Reading an antibody interface on ribosomal protein bL21

The surface covered here is a stretch of beta strands and adjoining loops on bL21, a large ribosomal subunit protein from Pseudomonadota. It mixes hydrophobic side chains with charged and polar ones, and the binder is an antibody Fv. Every structure and binding effect described here comes from computation, not experiment.

Target sequence: MYAVFVTGGKQYRASPGDQLQVEKLPAAEGDSVEFTDVLMIGEGRNLKVGKPKVAGGKVKAKVLAQGRTDKVSVIKFKRRTTYKRMGTHRQSFTLVEITGITGGPKQGDGAAAE

Starting binder: VH: QVQLQHSGGGLEQPGGSLRISCAASGFTLRQGYVSWVRQAPGKGLQWVSTIDMKSGEIHYADSVRGRFTVSRDTSKNMVYLQMNSLRVEDTALYYCVKQIFNFFFWGQGTLVTVSS VL: DIQMTQSPATLSVSPGETVTLSCRASQSVDGDLAWYRHKAGQAPMILVSGANILRSGAPARFSGSGYGTEFTLTITSLQSEDFAVYYCLQYDTLPLTFGQGTKVEVK

The predicted pose of the binder on its target:
């Protein structure tokens, strides 16, 4: 089973057990978090597509670490066309592991399971 | 609650073999890198080997190439170091180190002693 | 191989002082630098990764800085458990290489 979800304005595709570096979350290491902005959930050949979100769709994750990285400065090259780009800025990220996905495709009569 | 747990280690004679292992709890070992790093008595840290957990590509330090073998069992969430043709200079505290992106997780280490 | 050089080799200080440790790489390692504290008889404690990412288990008095070849670890208000050996590690390029360590000892 996999889901496509949005957090921090960016889209991710993940299955349980996947480790992702997502946009910073206001959570502590060890916390459980849920992503509810789910665009689709797939399992085997079954697909549930949101309009625009999958109703009841949730991606559960565990926060493994918090941190940030610097971007690499672009260094000028010796080429036929020379350009410069200068600057370093920091980005904050959260390392998560996907622990579960809910609200995916169902096979049976789903009235009691919804 | 994220932990790397070592097992194995102990005393062996030169020319002997040992297998040490590293088990992850609280997270999976199916992407990123796992390295073995050792510290001999009174010495600094020394890199031993690295496995890319996704591709399975393995790199070894020159001092252990041909004698040590890294393997993995992702279904058991484990990485192994098989140490053959042991030498006295392999005596060290061995750590497994998980790297994913810029994040690191260290085990507590396991002691391997090689003496006659 | 990328050589990692730490300075000073030994630092004698009193509790409560602020100290700065240095690590220099022989070539750029971008931000792929970690700091850890190692006390005899204990597992190494990771303090900083990515040059400036403080781990949640590391005390807030630790901070890392740097990019490329020059890196620092700052310890504000040094505590008794901070008297230990500190190592930097580059992980940009295999082989992984470690600095020789800076020993922080009580004056």
């Amino acid at each position: 089973m996999y889901a496509v979800f949005v957090t921090g304005g960016k889209q991710y595709r993940a299955s349980p057990g996947d480790q992702l570096q997502v946009e910073k979350l206001p959570a502590a290491e060890g916390d459980s978090v849920e992503f509810t902005d789910v665009l689709m959930i797939g399992e085997g050949r079954n697909l549930k597509v949101g309009k625009p979100k999958v109703a009841g769709g949730k991606v559960k994750a565990k926060v493994l670490a918090q941190g940030r990285t610097d971007k690499v400065s672009v260094i000028k090259f010796k080429r036929r066309t020379t350009y410069k780009r200068m600057g370093t800025h920091r980005q904050s990220f959260t390392l998560v592991e996907i622990t579960g996905i809910t609200g995916g495709p169902k096979q049976g009569d789903g009235a009691a399971a919804e | 609650q994220v932990q790397l747990q070592h097992s194995g280690g102990g005393l062996e004679q030169p020319g002997g073999s040992l297998r040490i292992s590293c088990a992850a709890s609280g997270f999976t070992l199916r992407q990123g890198y796992v390295s073995w790093v050792r510290q001999a008595p009174g010495k600094g840290l020394q890199w031993v080997s690295t496995i890319d957990m996704k591709s399975g590509e393995i790199h070894y330090a020159d001092s252990v190439r041909g004698r040590f073998t890294v393997s993995r069992d992702t279904s058991k969430n484990m990485v192994y170091l098989q140490m053959n043709s042991l030498r006295v200079e392999d005596t060290a505290l061995y750590y497994c180190v998980k790297q994913i992106f810029n994040f690191f997780f260290w085990g507590q280490g396991t002691l391997v002693t090689v003496s006659s | 191989d990328i050589q990692m050089t730490q300075s000073p080799a030994t630092l004698s200080v009193s509790p409560g002082e602020t100290v700065t440790l240095s690590c220099r790489a022989s070539q750029s390692v971008d931000g792929d630098l970690a700091w850890y504290r190692h006390k005899a008889g204990q597992a190494p404690m990771i303090l900083v990764s990515g040059a400036n990412i403080l781990r949640s288990g590391a005390p807030a008095r630790f901070s890392g800085s740097g990019y490329g070849t020059e890196f620092t670890l700052t310890i504000t208000s040094l505590q008794s458990e901070d008297f230990a050996v500190y190592y930097c590690l580059q992980y940009d390029t295999l082989p992984l290489t470690f600095g020789q360590g800076t020993k922080v000892e009580v004056k």

Numbering runs sequentially along each chain. Binder residues are marked heavy or light, and all others belong to the target. Each round is compared with the template, the best design so far, which is initially the starting binder.

Round 1. What happens when CDR-H3 takes heavy isoleucine 100 to glycine, asparagine 102 to serine and phenylalanine 105 to glutamine?

Prediction: Predicted affinity is much lower, and the template stays. Heavy Ile100 and Phe105 both rest against the target's Leu95 in the template, while heavy Asn102 grazes Thr69. The variant cannot be placed reliably, so its contacts are unknown, but stripping hydrophobic cover from Leu95 is a plausible cause.

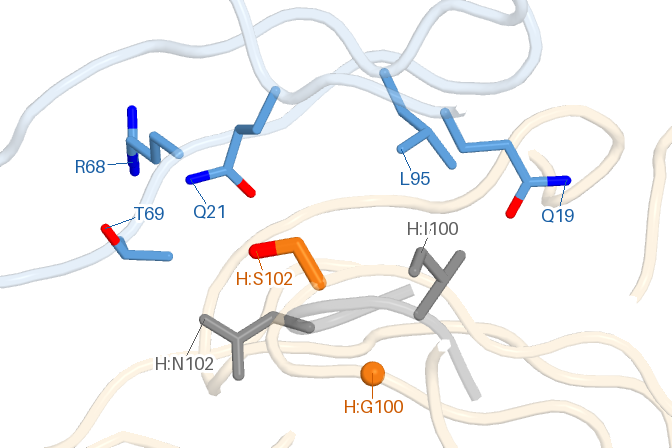
Heavy Ile100 to glycine and Asn102 to serine, overlaid on the template's pose near target Gln19, Thr69 and Leu95, with old side chains gray, new ones orange and target residues blue. Here and below, any dashes link polar atoms that lie close in one sampled model; the text counts only contacts that most of the models share.

Round 2. What does light aspartate 30 to tyrosine do in CDR-L1?

Prediction: Predicted affinity is about the same, so the template is kept. Neither side chain makes lasting contact with the target, which probably explains why trading a charge for a ring matters so little.

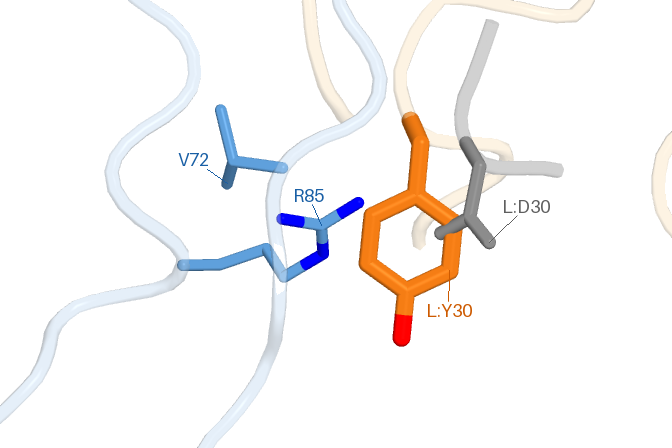
Light Asp30 to tyrosine, with target Val72 and Arg85.

Round 3. How does CDR-H1 respond to heavy glycine 26 to proline and arginine 30 to glycine?

Prediction: The variant is predicted to bind far worse and is dropped. In the template, heavy Gly26 hydrogen-bonds through its backbone to Lys62. Heavy Arg30 forms a salt bridge with Asp18, bonds to the Pro16 backbone and lies against Gly17. No dependable pose emerges for the variant. Losing the arginine could be responsible, as could proline's constraint on the backbone.

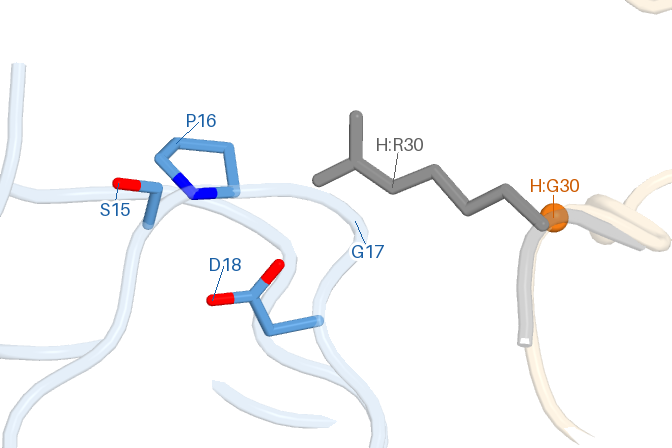
Heavy Arg30 to glycine, overlaid on the template's pose beside target Pro16, Gly17 and Asp18.

Round 4. What follows from heavy glycine 26 to glutamine in CDR-H1 and light asparagine 52 to aspartate in CDR-L2?

Prediction: Predicted affinity is higher, and this becomes the template. Heavy Gln26 keeps the backbone bond to Lys62 and adds a side-chain bond. Light Asp52 forms salt bridges with Arg68 and Arg90, which the neutral asparagine only brushed. The pose shifts, and heavy Asn102 gains a hydrogen bond to Thr69. Both substitutions suit their basic neighbors, so neither can claim the gain alone.

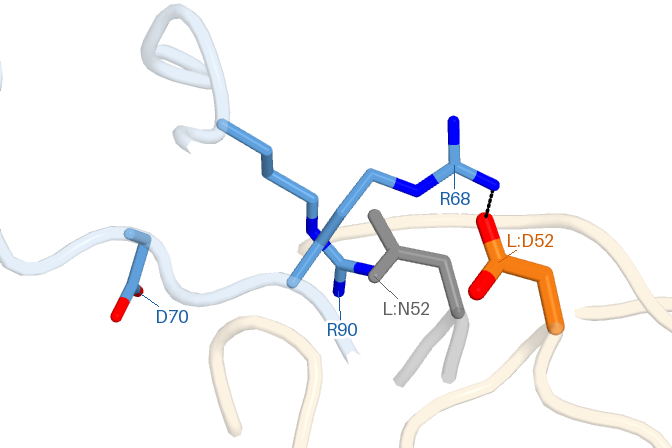
Light Asn52 to aspartate, with target Arg68, Asp70 and Arg90.

Round 5. Does light serine 56 to histidine, in CDR-L2, make a difference?

Prediction: Modelled binding is essentially unchanged, and the template stands. The histidine leans on Glu29, which the serine hardly reaches in this pose, but the added contact brings no evident benefit.

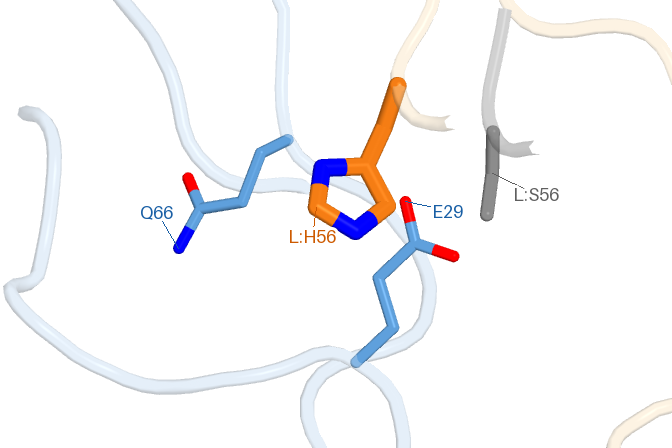
Light Ser56 to histidine, with target Glu29 and Gln66.

Round 6. What comes of heavy asparagine 102 to aspartate, light glycine 31 to aspartate in CDR-L1, and light aspartate 52 to asparagine?

Prediction: This design is predicted to bind worse and is set aside. The pose moves, light 52 loses both salt bridges, and heavy 102 loses its bond to Thr69. Light Asp31 finds no stable partner. The two new negative charges apparently fail to replace the well-placed one.

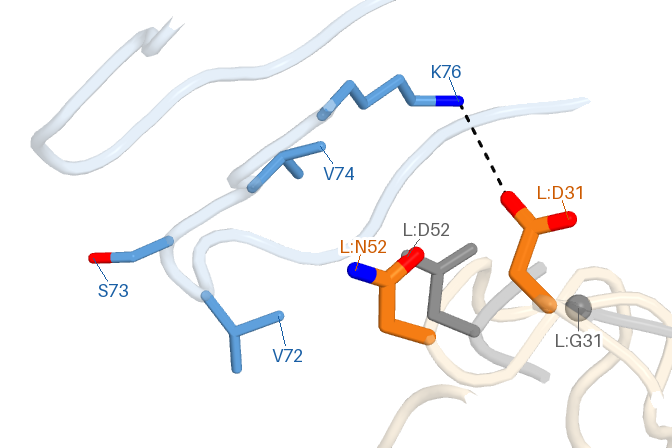
Light Asp52 to asparagine and Gly31 to aspartate, with target Val72, Ser73, Val74 and Lys76.

Round 7. What about heavy threonine 28 to leucine in CDR-H1, with light aspartate 30 to glutamate and light glycine 50 to tyrosine in CDR-L2?

Prediction: Predicted affinity holds roughly level, leaving the template in place. Heavy Leu28 gives up threonine's side-chain bonds to Gly17 and Gln19, but keeps the backbone bonds to Gln19 and Glu97 and packs against Gly17 and Glu97. Light Tyr50 loses glycine's backbone bond to Arg90, and light Glu30 only skims the target. New contacts elsewhere, with Val72 and Ser73, may offset the losses.

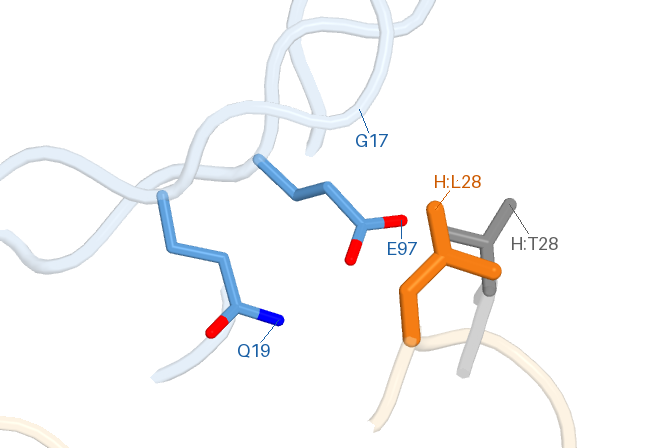
Heavy Thr28 to leucine, with target Gly17, Gln19 and Glu97.

Round 8. How does light leucine 54 to tryptophan fare in CDR-L2?

Prediction: Predicted affinity is much higher, making this the new template. The leucine has no lasting contact, whereas the tryptophan lies against Arg68 and forms a backbone-to-backbone hydrogen bond with it. A broad aromatic ring is a good match for arginine's long, flat-ended side chain. As the pose shifts, heavy Phe103 and light Ile53 reach Phe93, and light Asp52 bonds to Thr69 while heavy Asn102 lets go of it. This single substitution earns the credit, probably through both its own contact and the reseating.

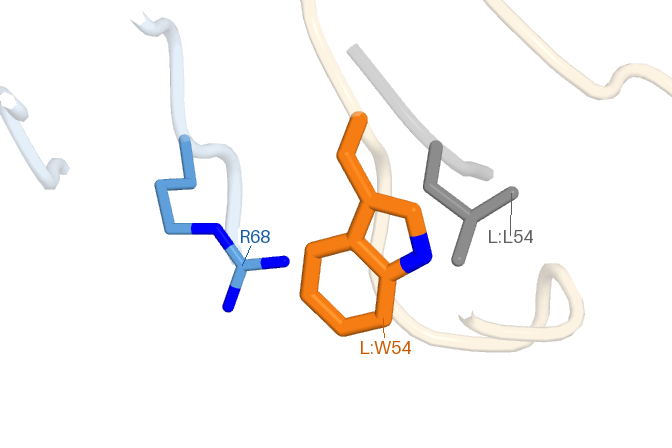
Light Leu54 to tryptophan, with target Arg68.

Round 9. What results from heavy phenylalanine 27 to tyrosine in CDR-H1, heavy phenylalanine 101 to histidine in CDR-H3, and light arginine 55 to tyrosine in CDR-L2?

Prediction: The combination is predicted to bind far worse and is not kept. Heavy Tyr27 still covers Leu64. Heavy His101, however, trades packing on Leu20, Gln21 and Leu95 for a hydrogen bond to the Gln19 backbone. Light 55 leaves Ala65, and heavy Phe103 leaves Gln66 and Gly67. Thinner packing across the site is the likely cost.

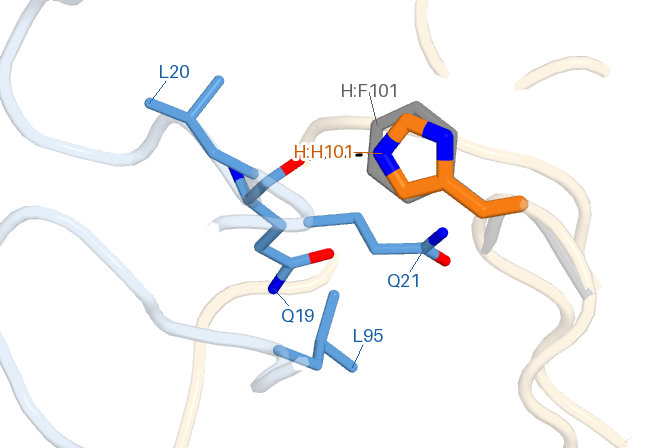
Heavy Phe101 to histidine, with target Gln19, Leu20, Gln21 and Leu95.

Round 10. What is the effect of heavy isoleucine 100 to leucine with light isoleucine 53 to aspartate in CDR-L2?

Prediction: Predicted affinity is far lower, so the template remains. Heavy Leu100 preserves contact with Gln19 and Leu95, but light Asp53 leaves Phe93 for Arg68 and Thr69. In the shifted pose, heavy Phe103 also loses Phe93, and bonds to Lys62 and Gln19 disappear. A charge in place of a hydrophobic contact is the likelier culprit, though it is not tested alone.

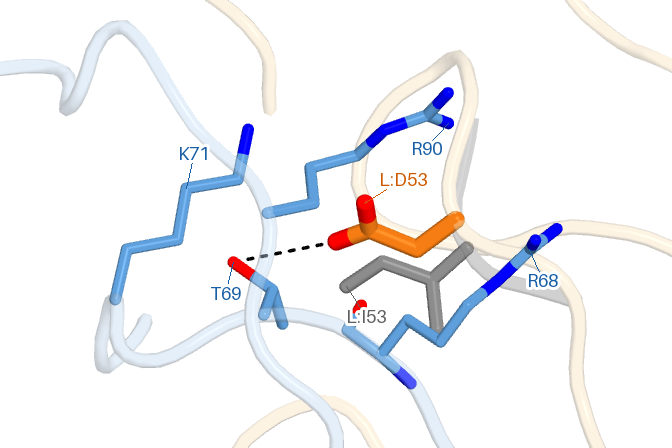
Light Ile53 to aspartate, with target Arg68, Thr69, Lys71 and Arg90.

Round 11. And heavy isoleucine 100 to threonine?

Prediction: It is predicted to bind worse, and isoleucine stays. Threonine gains a hydrogen bond to Gln19 but no longer packs against Leu95, and the salt bridge from heavy Arg30 to Asp18 is lost too. Hydrophobic reach seems worth more here than an extra polar bond.

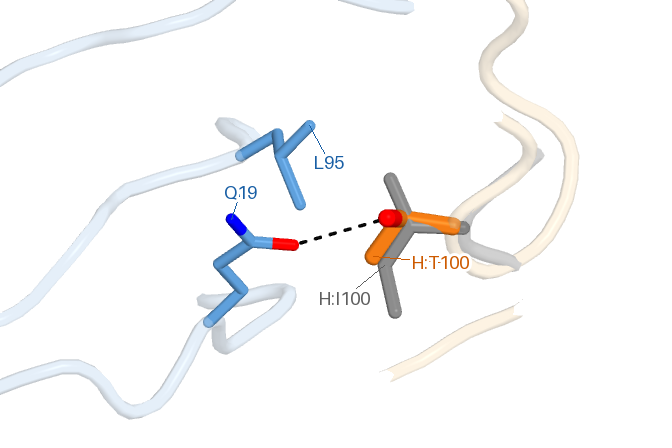
Heavy Ile100 to threonine, with target Gln19 and Leu95.

Round 12. What do heavy phenylalanine 27 to tryptophan, light aspartate 30 to asparagine and light leucine 94 to tyrosine in CDR-L3 do together?

Prediction: The design is predicted to bind better, and all three substitutions enter the template. Heavy Trp27 sits on Leu64 as the phenylalanine did, and neither light position engages the target before or after. The larger ring may cover Leu64 more fully, but the contacts do not settle the cause.

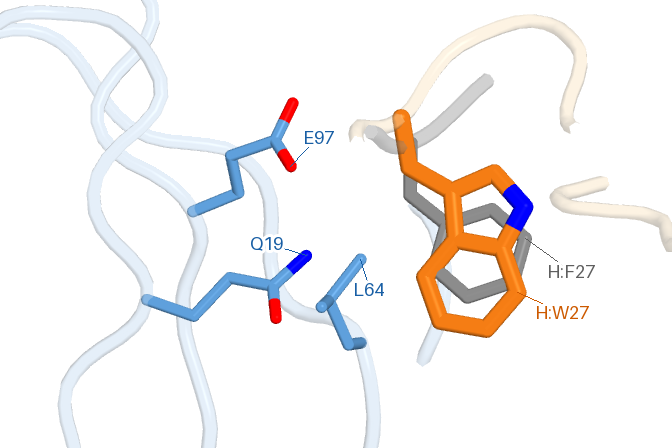
Heavy Phe27 to tryptophan, with target Gln19, Leu64 and Glu97.

Round 13. What happens with heavy lysine 98 to threonine in CDR-H3 and light arginine 55 to histidine?

Prediction: Predicted affinity is lower, and the template is retained. Heavy 98 loses its hydrogen bond to Gln19, and light 55 gives up Ala65, which heavy Phe105 now touches. Heavy Trp27 comes off Leu64, and heavy Thr28 loses bonds to Gly17 and Gln19. The shorter side chains may fail to reach their partners and loosen CDR-H1 indirectly.

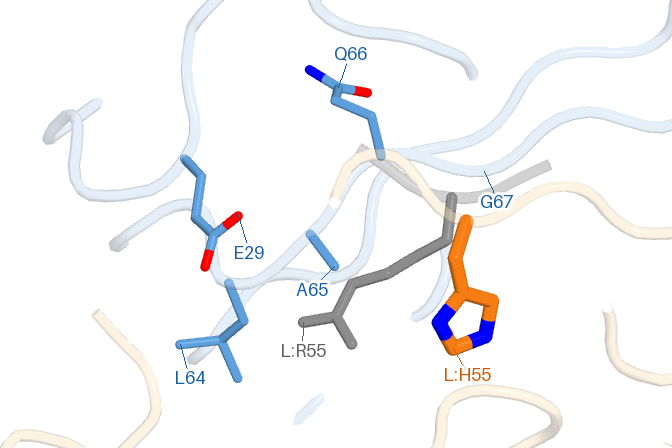
Light Arg55 to histidine, with target Glu29, Ala65 and Gln66.

Round 14. Where do heavy glutamine 26 to glycine, light tryptophan 54 to leucine and light arginine 55 to tyrosine lead?

Prediction: The variant is predicted to bind much worse and is discarded. The backbone bonds to Lys62 and Arg68 survive, but side-chain packing on Arg68 goes. Light 55 again leaves Ala65, and light Ser56 loses a bond to the Gln66 backbone. This fits round 8 in suggesting that the tryptophan ring itself matters, although three substitutions share the result.

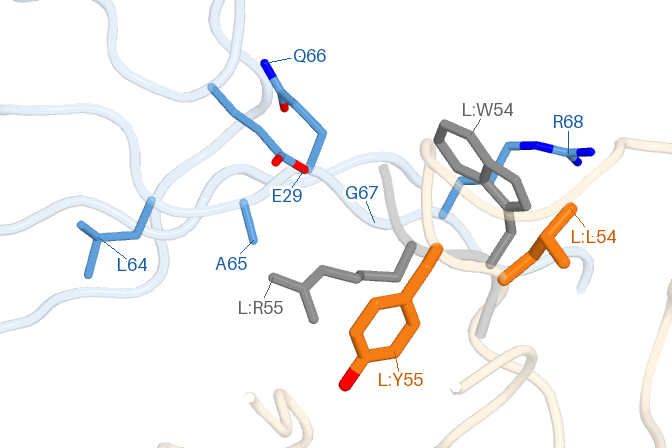
Light Trp54 to leucine and Arg55 to tyrosine, with target Ala65, Gln66 and Arg68.

Round 15. How do heavy phenylalanine 101 to tyrosine, light aspartate 52 to serine and light serine 56 to phenylalanine perform?

Prediction: Predicted affinity is lower, so none is adopted. Heavy Tyr101 keeps its packing and adds a bond to the Gln19 backbone, while light Ser52 still bonds to Thr69. Light Phe56 lacks the hydroxyl that now links serine to Glu29 and the Gln66 backbone. That loss may account for the drop, as may removing a negative charge near the target's arginines.

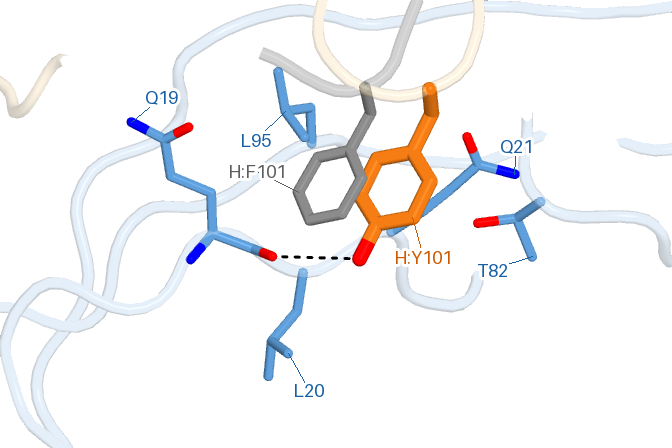
Heavy Phe101 to tyrosine, with target Gln19, Leu20, Gln21 and Leu95.

Round 16. What follows heavy phenylalanine 103 to proline in CDR-H3 and light arginine 55 to isoleucine?

Prediction: The pair is predicted to bind far worse, and the template holds. Heavy Phe103 spans Ala65, Gln66, Gly67, Phe93 and Leu95, whereas the small proline misses Gln66 and Gly67. Light 55 moves from Ala65 to Phe93 as the pose shifts. New contacts from heavy Asn102 and light Trp54 apparently cannot compensate.

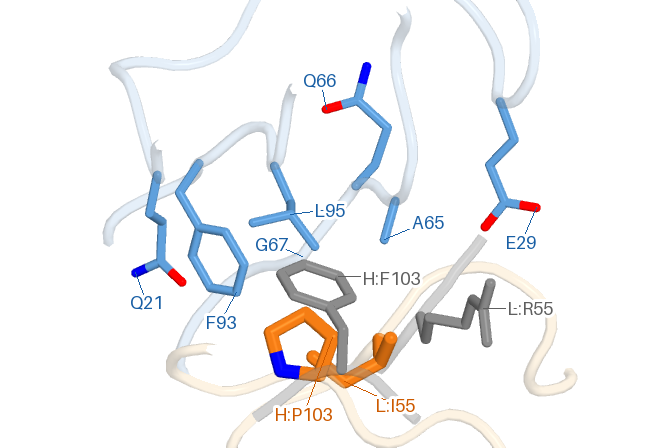
Heavy Phe103 to proline and light Arg55 to isoleucine, with target Ala65, Gln66, Gly67, Phe93 and Leu95.

Round 17. What comes of heavy threonine 28 to isoleucine with heavy phenylalanine 101 to methionine?

Prediction: Predicted affinity is much lower, and the template is unchanged. Heavy Ile28 keeps its backbone bonds but loses the hydroxyl's bonds to Gly17, Gln19 and Glu97. Heavy Met101 still meets Leu20 and Gln21 but misses Leu95. Since the design with heavy Leu28 held level in round 7, suspicion leans toward the lost aromatic ring, without proof.

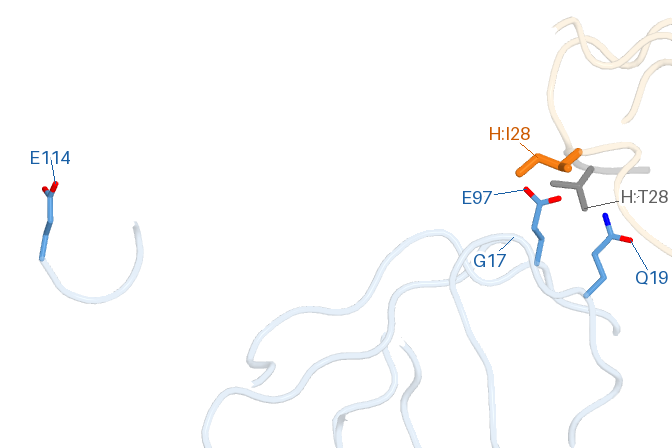
Heavy Thr28 to isoleucine, with target Gly17, Gln19 and Glu97.

The best design is the template from round 12, which has a confidently modelled interface and is predicted to bind far better than the start. It carries the substitutions to heavy Gln26 and Trp27 and to light Asn30, Asp52, Trp54 and Tyr94.

Final binder: VH: QVQLQHSGGGLEQPGGSLRISCAASQWTLRQGYVSWVRQAPGKGLQWVSTIDMKSGEIHYADSVRGRFTVSRDTSKNMVYLQMNSLRVEDTALYYCVKQIFNFFFWGQGTLVTVSS VL: DIQMTQSPATLSVSPGETVTLSCRASQSVNGDLAWYRHKAGQAPMILVSGADIWRSGAPARFSGSGYGTEFTLTITSLQSEDFAVYYCLQYDTYPLTFGQGTKVEVK

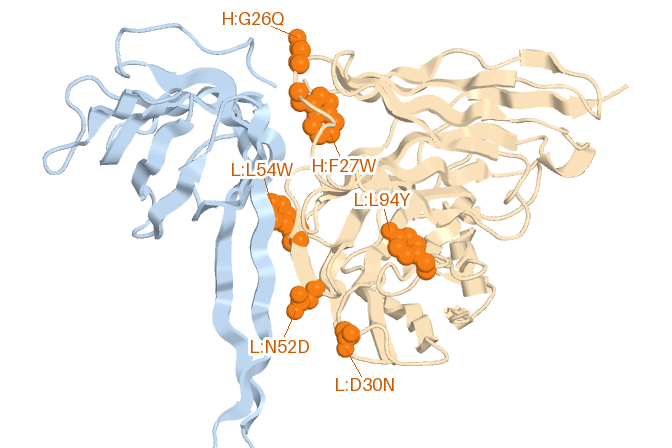
The final complex, with the target pale blue, the binder pale orange and side chains that differ from the start as orange spheres.

For this target, the predictions favor hydrophobic cover over Leu95 and Phe93, supplied by heavy Ile100, Phe101, Phe103 and Phe105 and light Ile53. They also favor large aromatic rings on either side: light Trp54 against Arg68, the best-supported gain, and heavy Trp27 against Leu64.

Around that core, the favored designs keep heavy Arg30 paired with Asp18, heavy Thr28 and Lys98 bonded to Gln19, and the heavy 26 backbone bonded to Lys62. They also hold light Asp52 at Thr69, light Arg55 against Ala65, and light Ser56 at Glu29 and Gln66. Most of these preferences rest on combined substitutions and are less certain, while light 30 appears tolerant. The predictions argue against shrinking the hydrophobic core, putting a charge where it meets Phe93, or trading packing on Leu95 for another hydrogen bond.